# Nanobody design against a WOR-3 NYN domain protein

The nanobody covers a mostly helical surface where hydrophobic side chains lie among charged ones. The target is an NYN domain-containing protein, possibly a single domain of it, from a candidate division WOR-3 bacterium. Every structure and binding effect described here is computed, not measured.

Target sequence: MYLIDGYNLLYQFEKDLKKEEINEKRERLISLLKDYCEKRKKKGWIFFDVKSIPLALLPQKIQKSEYLKISYTKDADLAIINLLENTKDITKYTVISSDRKICDYAQRRGFKVLNSQKFKNLLIDFLKGISKIE

Starting nanobody: QVQLVESGGGSVQAGGSLRLSCAASGVTSSIIFLGWFRQAPGKQREFVAAILLLGSGTYYADSVKGRFTITRDNAKNTMYLQMDSLKPEDTAVYYCNARAFVGGTRRGDYWGQGTQVTVSS

Co-folded model of the target and the binder:
């Protein structure tokens, strides 16, 4: 299963995302990841930091994707680290982040780590490949 | 749904230039990828260039990098492919492509009719 540092990945696509664009671009990234995870048959769990109280007003539209979980949390780094601490199976998770603290922690524990820029390139290659329409 | 209409194809001598246009209409707000693909006779359709609507990123096949430029006019819902320093191997039918998400996680693939580009030596 991928554990994905949400905004760390999102900002790989645009360094200077305007505040008014963030919600739209986040939803587009989620939609892309749902398609990617479904087509590759790889489960993912993406974590987004929220600066305010978790909002019950977040879109509650039921999106039927058994391949992607989405969590909004006050500290995405801590949420990922806690998941890694709570398992001894180093094959359970692959961490997707370019944050040095998360990556160094995961690597010291023996988990696979994939840099967010490399994962972005996998997503782009997925979008380029029309022969993989399944 | 999304409709795509290409224009700007034609014949040109090697070293020349052409500009392709792709006009998008319908439900365009769910588009995450706008791209150009091409197919030469007897060959598979191949990627040429794209704009990813998660940021401002543009992407090119190695064979066209430095010669082709993809741009977008958001106000007109139109994508352009400027093709410079054209070679005979660029001869193909060029297709505009849009990828959107419809009904949650389902990807919608939309294609234009194609426009012929012919480059003479």
């Amino acid at each position: 299963m991928y554990l994905i540092d949400g905004y760390n990945l999102l900002y790989q696509f645009e360094k200077d995302l305007k505040k008014e664009e963030i919600n739209e671009k986040r939803e587009r990234l989620i939609s892309l990841l749902k398609d990617y995870c479904e087509k590759r048959k790889k489960k993912g769990w993406i974590f987004f930091d929220v600066k305010s109280i978790p909002l019950a007003l977040l879109p509650q539209k039921i999106q039927k994707s058994e391949y992607l979980k989405i969590s909004y949390t006050k500290d995405a780094d801590l949420a990922i680290i806690n998941l890694l601490e709570n398992t001894k199976d180093i094959t359970k998770y692959t961490v997707i982040s370019s944050d040095r603290k998360i990556c160094d922690y995961a690597q010291r524990r023996g988990f696979k780590v994939l840099n967010s820029q490399k994962f972005k390139n996998l997503l782009i290659d997925f979008l380029k490949g029309i022969s993989k329409i399944e | 749904q999304v409709q795509l209409v290409e224009s700007g194809g034609g014949s040109v001598q090697a070293g020349g230039s052409l500009r392709l246009s792709c006009a998008a209409s319908g439900v365009t707000s769910s588009i995450i990828f706008l791209g150009w693909f091409r197919q030469a006779p007897g060959k598979q359709r191949e990627f040429v260039a794209a704009i990813l609507l998660l940021g401002s990123g543009t992407y090119y096949a190695d064979s066209v990098k430095g010669r082709f430029t993809i741009t977008r006019d958001n106000a007109k819902n139109t994508m352009y492919l400027q093709m410079d320093s054209l070679k005979p191997e660029d001869t193909a039918v060029y297709y505009c492509n849009a990828r959107a998400f419809v009904g949650g996680t389902r990807r919608g693939d939309y294609w234009g009719q194609g426009t012929q580009v012919t480059v003479s030596s």

Numbering runs sequentially along each chain and follows no antibody scheme. At the start, the binder's CDR1 lies against target Arg28, Leu32 and Leu127. CDR2 meets target Phe13, Glu14, Lys25, Arg28, Leu29 and Ile124, while CDR3 covers the target's Ser31 to Asp35 stretch, Leu127 and Ile130. Each variant adds mutations to the incumbent, the best design so far, and is compared with it.

Variant 1. The binder takes valine in place of Ile31 (CDR1), isoleucine in place of Leu52 (CDR2) and leucine in place of Arg99 (CDR3). Ile31 grazes target Arg28, Leu52 rests on target Phe13, and Arg99 lies against target Leu127 and Ile130. The variant is predicted to bind more tightly and becomes the incumbent. Binder Ile52 keeps Phe13 and adds target Ile124 and Leu127, while binder Leu99 keeps Ile130 and Val31 remains peripheral. Broader hydrophobic packing at position 52 may explain the gain, though no mutation is tested alone.

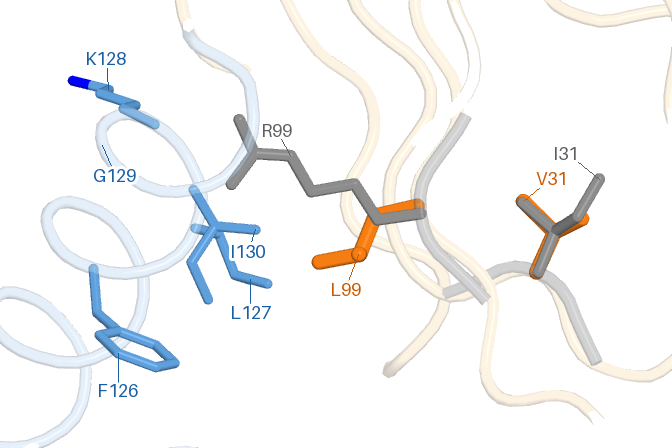
Leucine in place of binder Arg99 and valine in place of Ile31, with old side chains gray, new ones orange and target residues Phe126 to Ile130 blue. Here and below, any dashes link polar atoms that lie close in one sampled model; some don't hold up in repeat predictions, and the text doesn't count them.

Variant 2. Aspartate goes in place of both binder Phe33 (CDR1) and Gly55 (CDR2), and glutamine in place of Gly104 (CDR3). Phe33 packs against target Leu127, Gly55 skims target Phe13, Glu14 and Lys25, and the Gly104 backbone hydrogen-bonds to target Ser31. Predicted affinity decreases sharply, and the incumbent stays. The binder cannot be placed reliably, so the new contacts are unknown. Carboxylates beside a leucine and a glutamate are plausible liabilities, as is the loss of two flexible glycines.

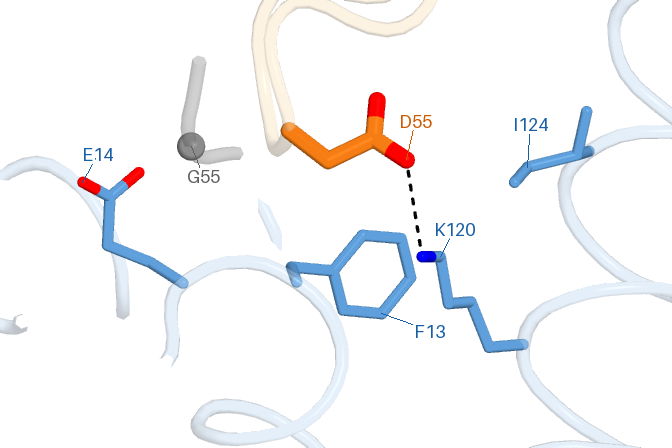
Aspartate in place of binder Gly55, with target Phe13, Glu14, Lys120 and Ile124.

Variant 3. CDR3 receives glycine in place of Thr105, which brushes target Lys34, and asparagine in place of Asp109, which brushes target Ile130 and Ser131. The pair is predicted to improve binding and is carried forward. Binder Asn109 hydrogen-bonds to the backbone of target Ile130 and contacts target Glu134. Binder Phe101 gains packing against target Leu127 and Ile130, although Gly104 loses its hydrogen bond. An amide can donate a hydrogen bond where a carboxylate cannot, and it avoids repelling Glu134. The glycine may also let the loop settle closer.

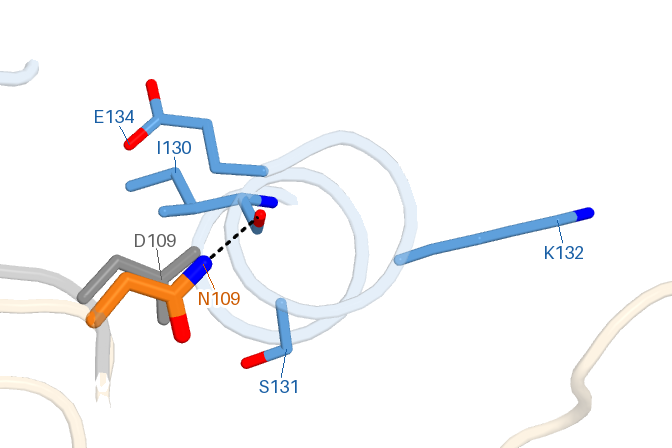
Asparagine in place of binder Asp109, with target Ile130, Ser131, Lys132 and Glu134.

Variant 4. This binder has aspartate in place of Leu53 (CDR2) and asparagine in place of Leu99. The Leu53 backbone hydrogen-bonds to target Lys25 and Arg28, and Leu99 sits against target Leu127 and Ile130. It is predicted to bind much more weakly and is set aside. Binder Asp53 forms salt bridges with both basic residues, but Asn99 makes only glancing contact. Binder Ile52 leaves target Phe13, and Phe101 leaves target Asp35 and Leu127. Exposed salt bridges probably do not repay the lost packing.

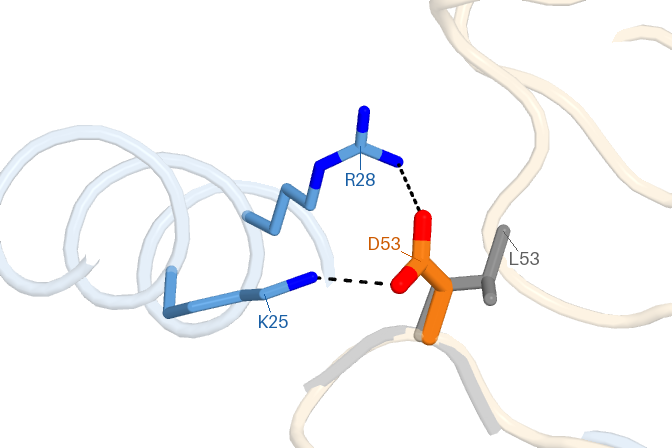
Aspartate in place of binder Leu53, with target Lys25 and Arg28.

Variant 5. The mutations are threonine in place of binder Ser29 (CDR1), serine in place of Ile52 and phenylalanine in place of Tyr59 (CDR2). The Ser29 backbone hydrogen-bonds to target Arg28, Ile52 contacts target Phe13 and Ile124, and Tyr59 also rests on Ile124. A large decrease in predicted affinity leaves the incumbent unchanged. Binder Phe59 packs against target Ile124 and Lys128, but Thr29 loses the hydrogen bond and Ser52 scarcely reaches Ile124. Serine is probably too small and polar for this hydrophobic patch.

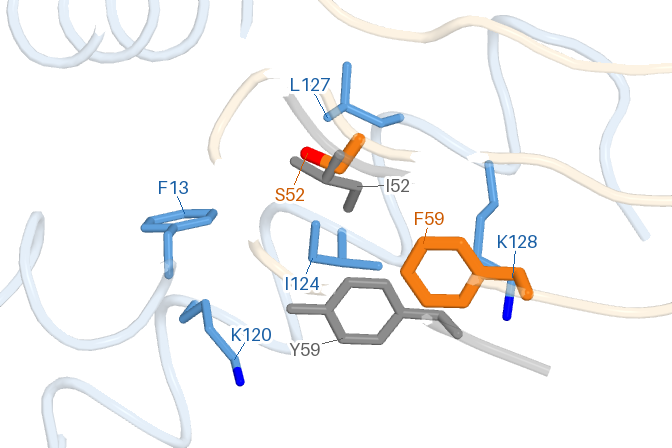
Phenylalanine in place of binder Tyr59 and serine in place of Ile52, with target Phe13, Lys120, Ile124, Leu127 and Lys128.

Variant 6. Alanine goes in place of binder Ser56 (CDR2), methionine in place of Leu99 and asparagine in place of Gly105. Ser56 bonds to target Glu14 through both backbone and hydroxyl, Leu99 contacts target Leu127 and Ile130, and Gly105 lightly touches target Asp35 and Glu38. Together they are predicted to impair binding severely, and none is kept. Binder Ala56 retains only the backbone bond, while Met99 preserves the packing and adds target Ser31's distant counterpart on the other helix, Ser131. Binder Phe101 loses target Leu127 and Ile130, and Asn109 loses its bond to Ile130. The missing hydroxyl or a displaced CDR3 could be responsible.

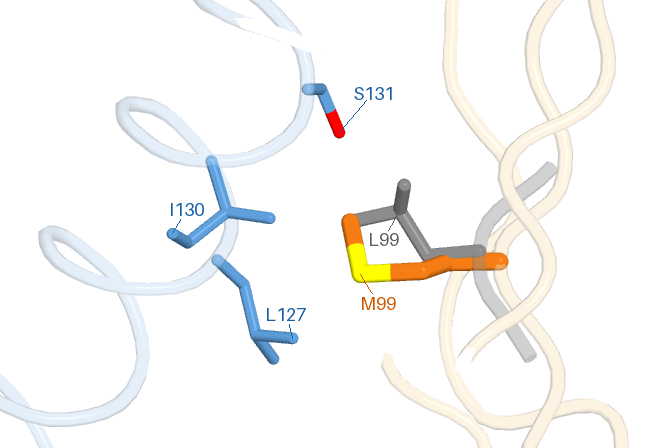
Methionine in place of binder Leu99, with target Leu127, Ile130 and Ser131.

Variant 7. The binder carries glutamine in place of Ile32 (CDR1), asparagine in place of Phe33 and isoleucine in place of Gly57 (CDR2). Ile32 lies against target Arg28 and Leu32, Phe33 against target Leu127, and Gly57 grazes target Phe13 and Glu14. Predicted affinity increases, making this the incumbent. Binder Gln32 hydrogen-bonds to target Ser31 and the Arg28 backbone while packing against target Leu32 and Leu127. Binder Ile57 reaches target Ile124, the Gly55 backbone bonds to target Glu14, and Asn33 makes little contact. Glutamine seems suited to a spot that offers both hydrogen-bond partners and leucines, though the credit may be shared.

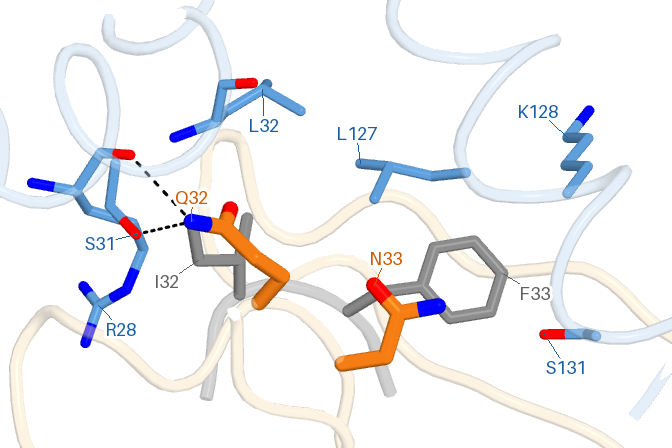
Glutamine in place of binder Ile32 and asparagine in place of Phe33, with target Arg28, Ser31, Leu32, Leu127, Lys128 and Ser131.

Variant 8. Isoleucine returns in place of binder Gln32, and threonine in place of Gly105. Gln32 makes the bonds and packing just described, and the Gly105 backbone now hydrogen-bonds to target Lys39. The variant is predicted to bind far more weakly, so the incumbent stands. Binder Ile32 contacts target Arg28 and Leu127 without hydrogen bonds, and Thr105 only brushes target Lys34. Binder Phe101 loses its backbone bond to target Ser31 and its packing against target Ile130. At least one of the two replaced residues appears important.

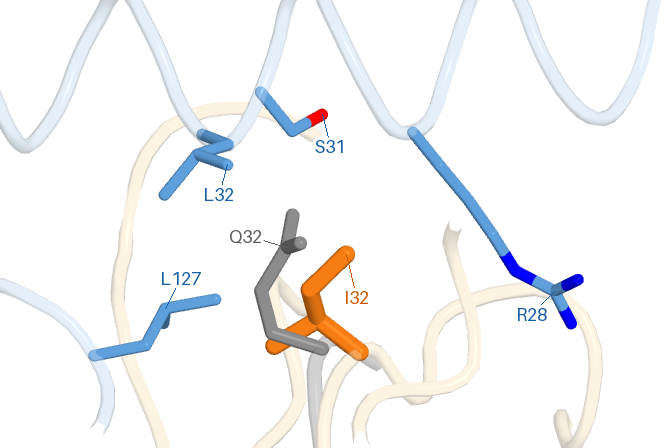
Isoleucine in place of binder Gln32, with target Arg28, Ser31, Leu32 and Leu127.

Variant 9. The binder takes glutamate in place of Ser29, glutamine in place of Ile57 and serine in place of Arg107 (CDR3). Ser29 contacts target Glu27 and Arg28, and Ile57 contacts target Ile124. Arg107 forms a salt bridge with target Asp35 and lies against target Ile130 and the like-charged Lys39. Predicted affinity decreases, and the mutations are dropped. Binder Ser107 hydrogen-bonds to Lys39, but the salt bridge is gone, and Glu29 and Gln57 hardly touch the target. Lost packing on Ile124 and an acid placed near Glu27 are both possible causes.

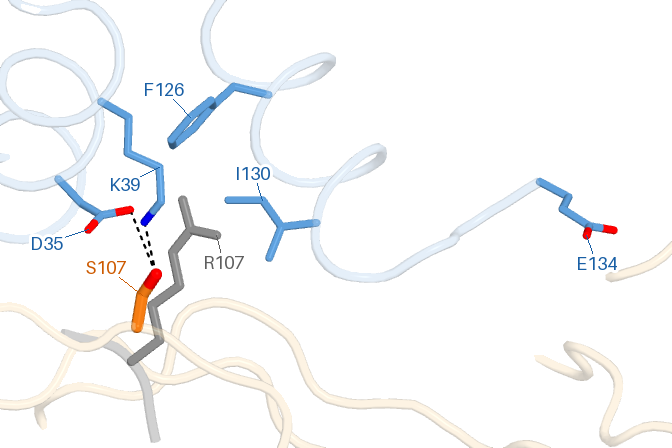
Serine in place of binder Arg107, with target Asp35, Lys39, Phe126, Ile130 and Glu134.

Variant 10. Glutamine goes in place of binder Asn33, which skims target Leu127 and Ser131, and glycine in place of Arg107, the partner of target Asp35. Predicted binding is essentially unchanged, and the incumbent remains. Binder Gln33 hydrogen-bonds to Ser131, Gly107 has no lasting contact, and Gly105 loses its bond to target Lys39. The salt bridge thus looks dispensable, perhaps because repulsion from Lys39 offsets it or the new hydrogen bond compensates.

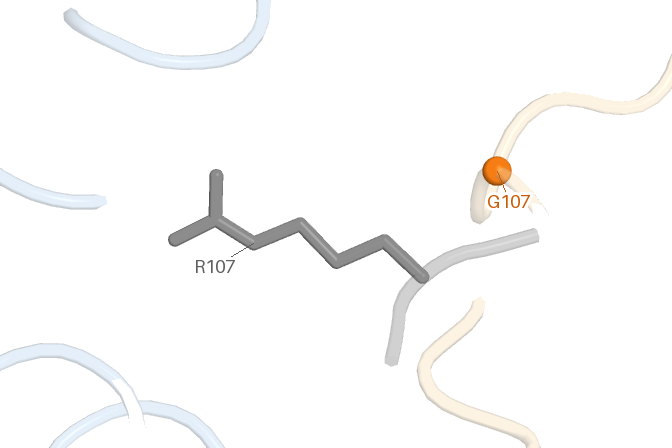
Glycine in place of binder Arg107, with the old binder laid onto the new pose and no target residue close enough to draw.

Variant 11. The mutations are tyrosine in place of binder Ser29 and tryptophan in place of both Asn33 and Tyr59. Ser29 contacts target Glu27 and Arg28, and Asn33 grazes target Leu127 and Ser131. Tyr59 rests on target Lys128 and Ser131 and hydrogen-bonds to the latter. The variant is predicted to bind about as tightly and is not adopted. Binder Trp33 covers target Leu127, Ile130 and Ser131, but Tyr29 keeps only Glu27 and Trp59 only Lys128. These positions seem to have room for large rings, with gains and losses possibly cancelling.

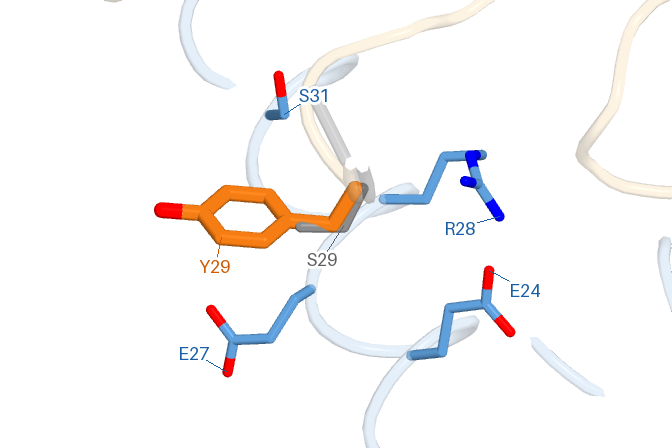
Tyrosine in place of binder Ser29, with target Glu24, Glu27, Arg28 and Ser31.

Variant 12. CDR3 has arginine in place of Leu99, which contacts target Ile130, and serine in place of Gly105, whose backbone bonds to target Lys39. Predicted affinity holds about level, and the incumbent is retained. Binder Arg99 hydrogen-bonds to the backbone of target Ile130 and Ile133, while Ser105 only brushes target Glu38 and Lys39. Binder Gln32 loses its bond to target Arg28, and Phe101 its bond to target Ser31. The new bonds may balance these losses, which suggests that leucine is not essential at position 99.

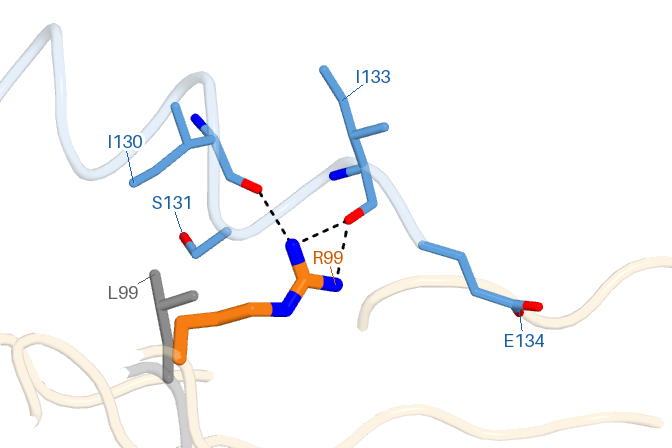
Arginine in place of binder Leu99, with target Ile130, Ser131, Ile133 and Glu134.

Variant 13. Aspartate goes in place of binder Gln32, lysine in place of Gly104 and arginine in place of Gly105. Gln32 engages target Arg28, Ser31, Leu32 and Leu127, Gly104 skims target Glu38, and Gly105 bonds to target Lys39. The set is predicted to impair binding greatly and is discarded. No trustworthy arrangement of the complex emerges. Aspartate would put a charge against two leucines, and the long basic side chains could distort CDR3 or repel Lys39.

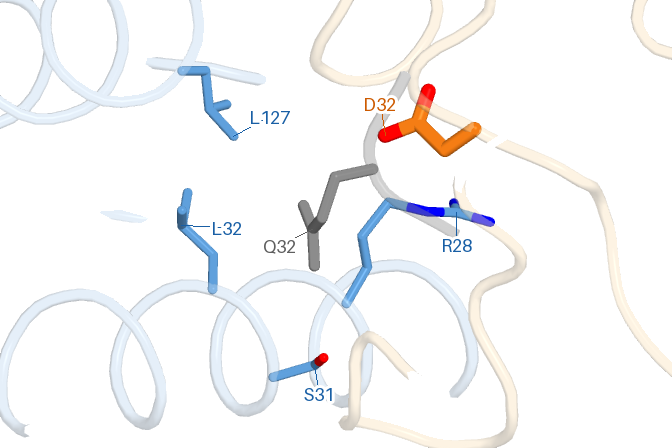
Aspartate in place of binder Gln32, laid onto the earlier design's pose, with target Arg28, Ser31, Leu32 and Leu127.

Variant 14. This binder has serine in place of Leu54 (CDR2) and tyrosine in place of Arg107. Leu54 nestles among target Phe13, Glu14, Lys25, Arg28 and Leu29, while Arg107 meets target Asp35, Lys39 and Ile130. It is predicted to bind much more weakly, and the incumbent stays. Its placement is too uncertain to give contacts. Since variant 10 tolerates losing Arg107, emptying the pocket around Leu54 is the likelier cause, although the tyrosine's bulk may contribute.

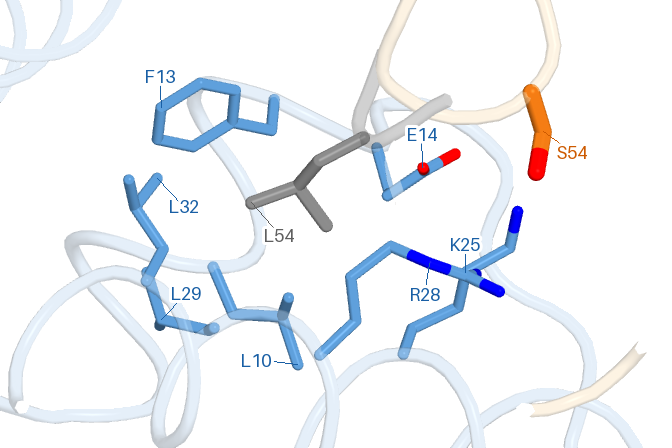
Serine in place of binder Leu54, laid onto the earlier design's pose, with target Leu10, Phe13, Glu14, Lys25, Arg28, Leu29 and Leu32.

Variant 15. The binder takes phenylalanine in place of Leu54, valine in place of Ile57 and leucine in place of Asn109. Leu54 occupies the pocket beside target Phe13, Ile57 rests on target Ile124, and Asn109 hydrogen-bonds to target Glu134. Predicted affinity decreases steeply, and none of the mutations is kept. Binder Phe54 contacts target Phe13, Arg28, Leu29 and Leu32 but loses Glu14 and Lys25, and binder Gly55 loses its bond to Glu14. Binder Val57 still reaches Ile124, while Leu109 touches Glu134 without bonding. The ring may shift CDR2, and leucine is a poor partner for a carboxylate.

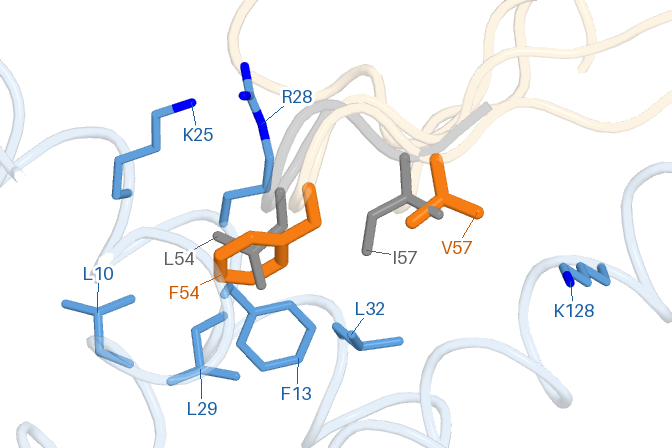
Phenylalanine in place of binder Leu54 and valine in place of Ile57, with target Leu10, Phe13, Lys25, Arg28, Leu29, Leu32 and Lys128.

The best design overall is variant 7, which has a confidently modelled interface and is predicted to bind far more tightly than the starting nanobody. It carries Val31, Ile52 and Leu99 from variant 1, Gly105 and Asn109 from variant 3, and its own Gln32, Asn33 and Ile57.

Final nanobody: QVQLVESGGGSVQAGGSLRLSCAASGVTSSVQNLGWFRQAPGKQREFVAAIILLGSITYYADSVKGRFTITRDNAKNTMYLQMDSLKPEDTAVYYCNALAFVGGGRRGNYWGQGTQVTVSS

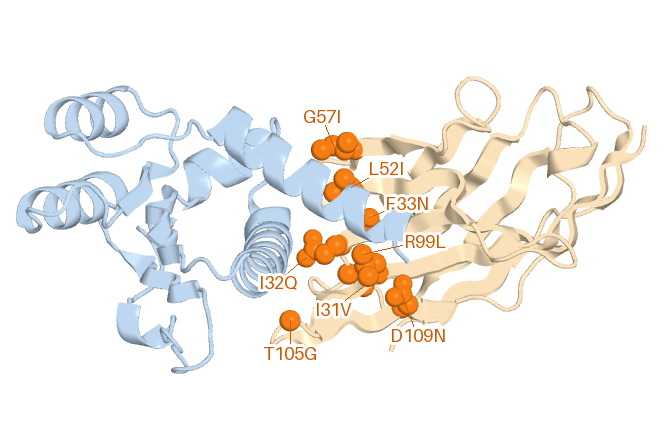
The whole final complex, with the target pale blue, the binder pale orange and side chains that differ from the start as orange spheres.

The predictions favor hydrophobic packing at the center of this surface, with neutral hydrogen-bonding groups around it, though every variant combines mutations and single-position preferences are inferred. In CDR2, they favor leucine at binder position 54 beside target Phe13 and Leu29, and isoleucines at 52 and 57 over target Ile124. Binder Phe101, never mutated, spans target Leu32, Asp35, Phe126, Leu127 and Ile130, and several variants with weaker predicted binding disturb it. Glutamine suits binder position 32, next to target Arg28, Ser31 and Leu32, and asparagine suits 109, next to target Glu134. Glycine or serine appears to fit at 105.

There is more latitude at binder positions 29, 33, 59 and 107, and position 99 accepts leucine or arginine. The predictions argue against small polar residues at 52 or 54, an aromatic ring at 54, side chains larger than serine at 105, and new acids in CDR1 or CDR2, even where they form salt bridges.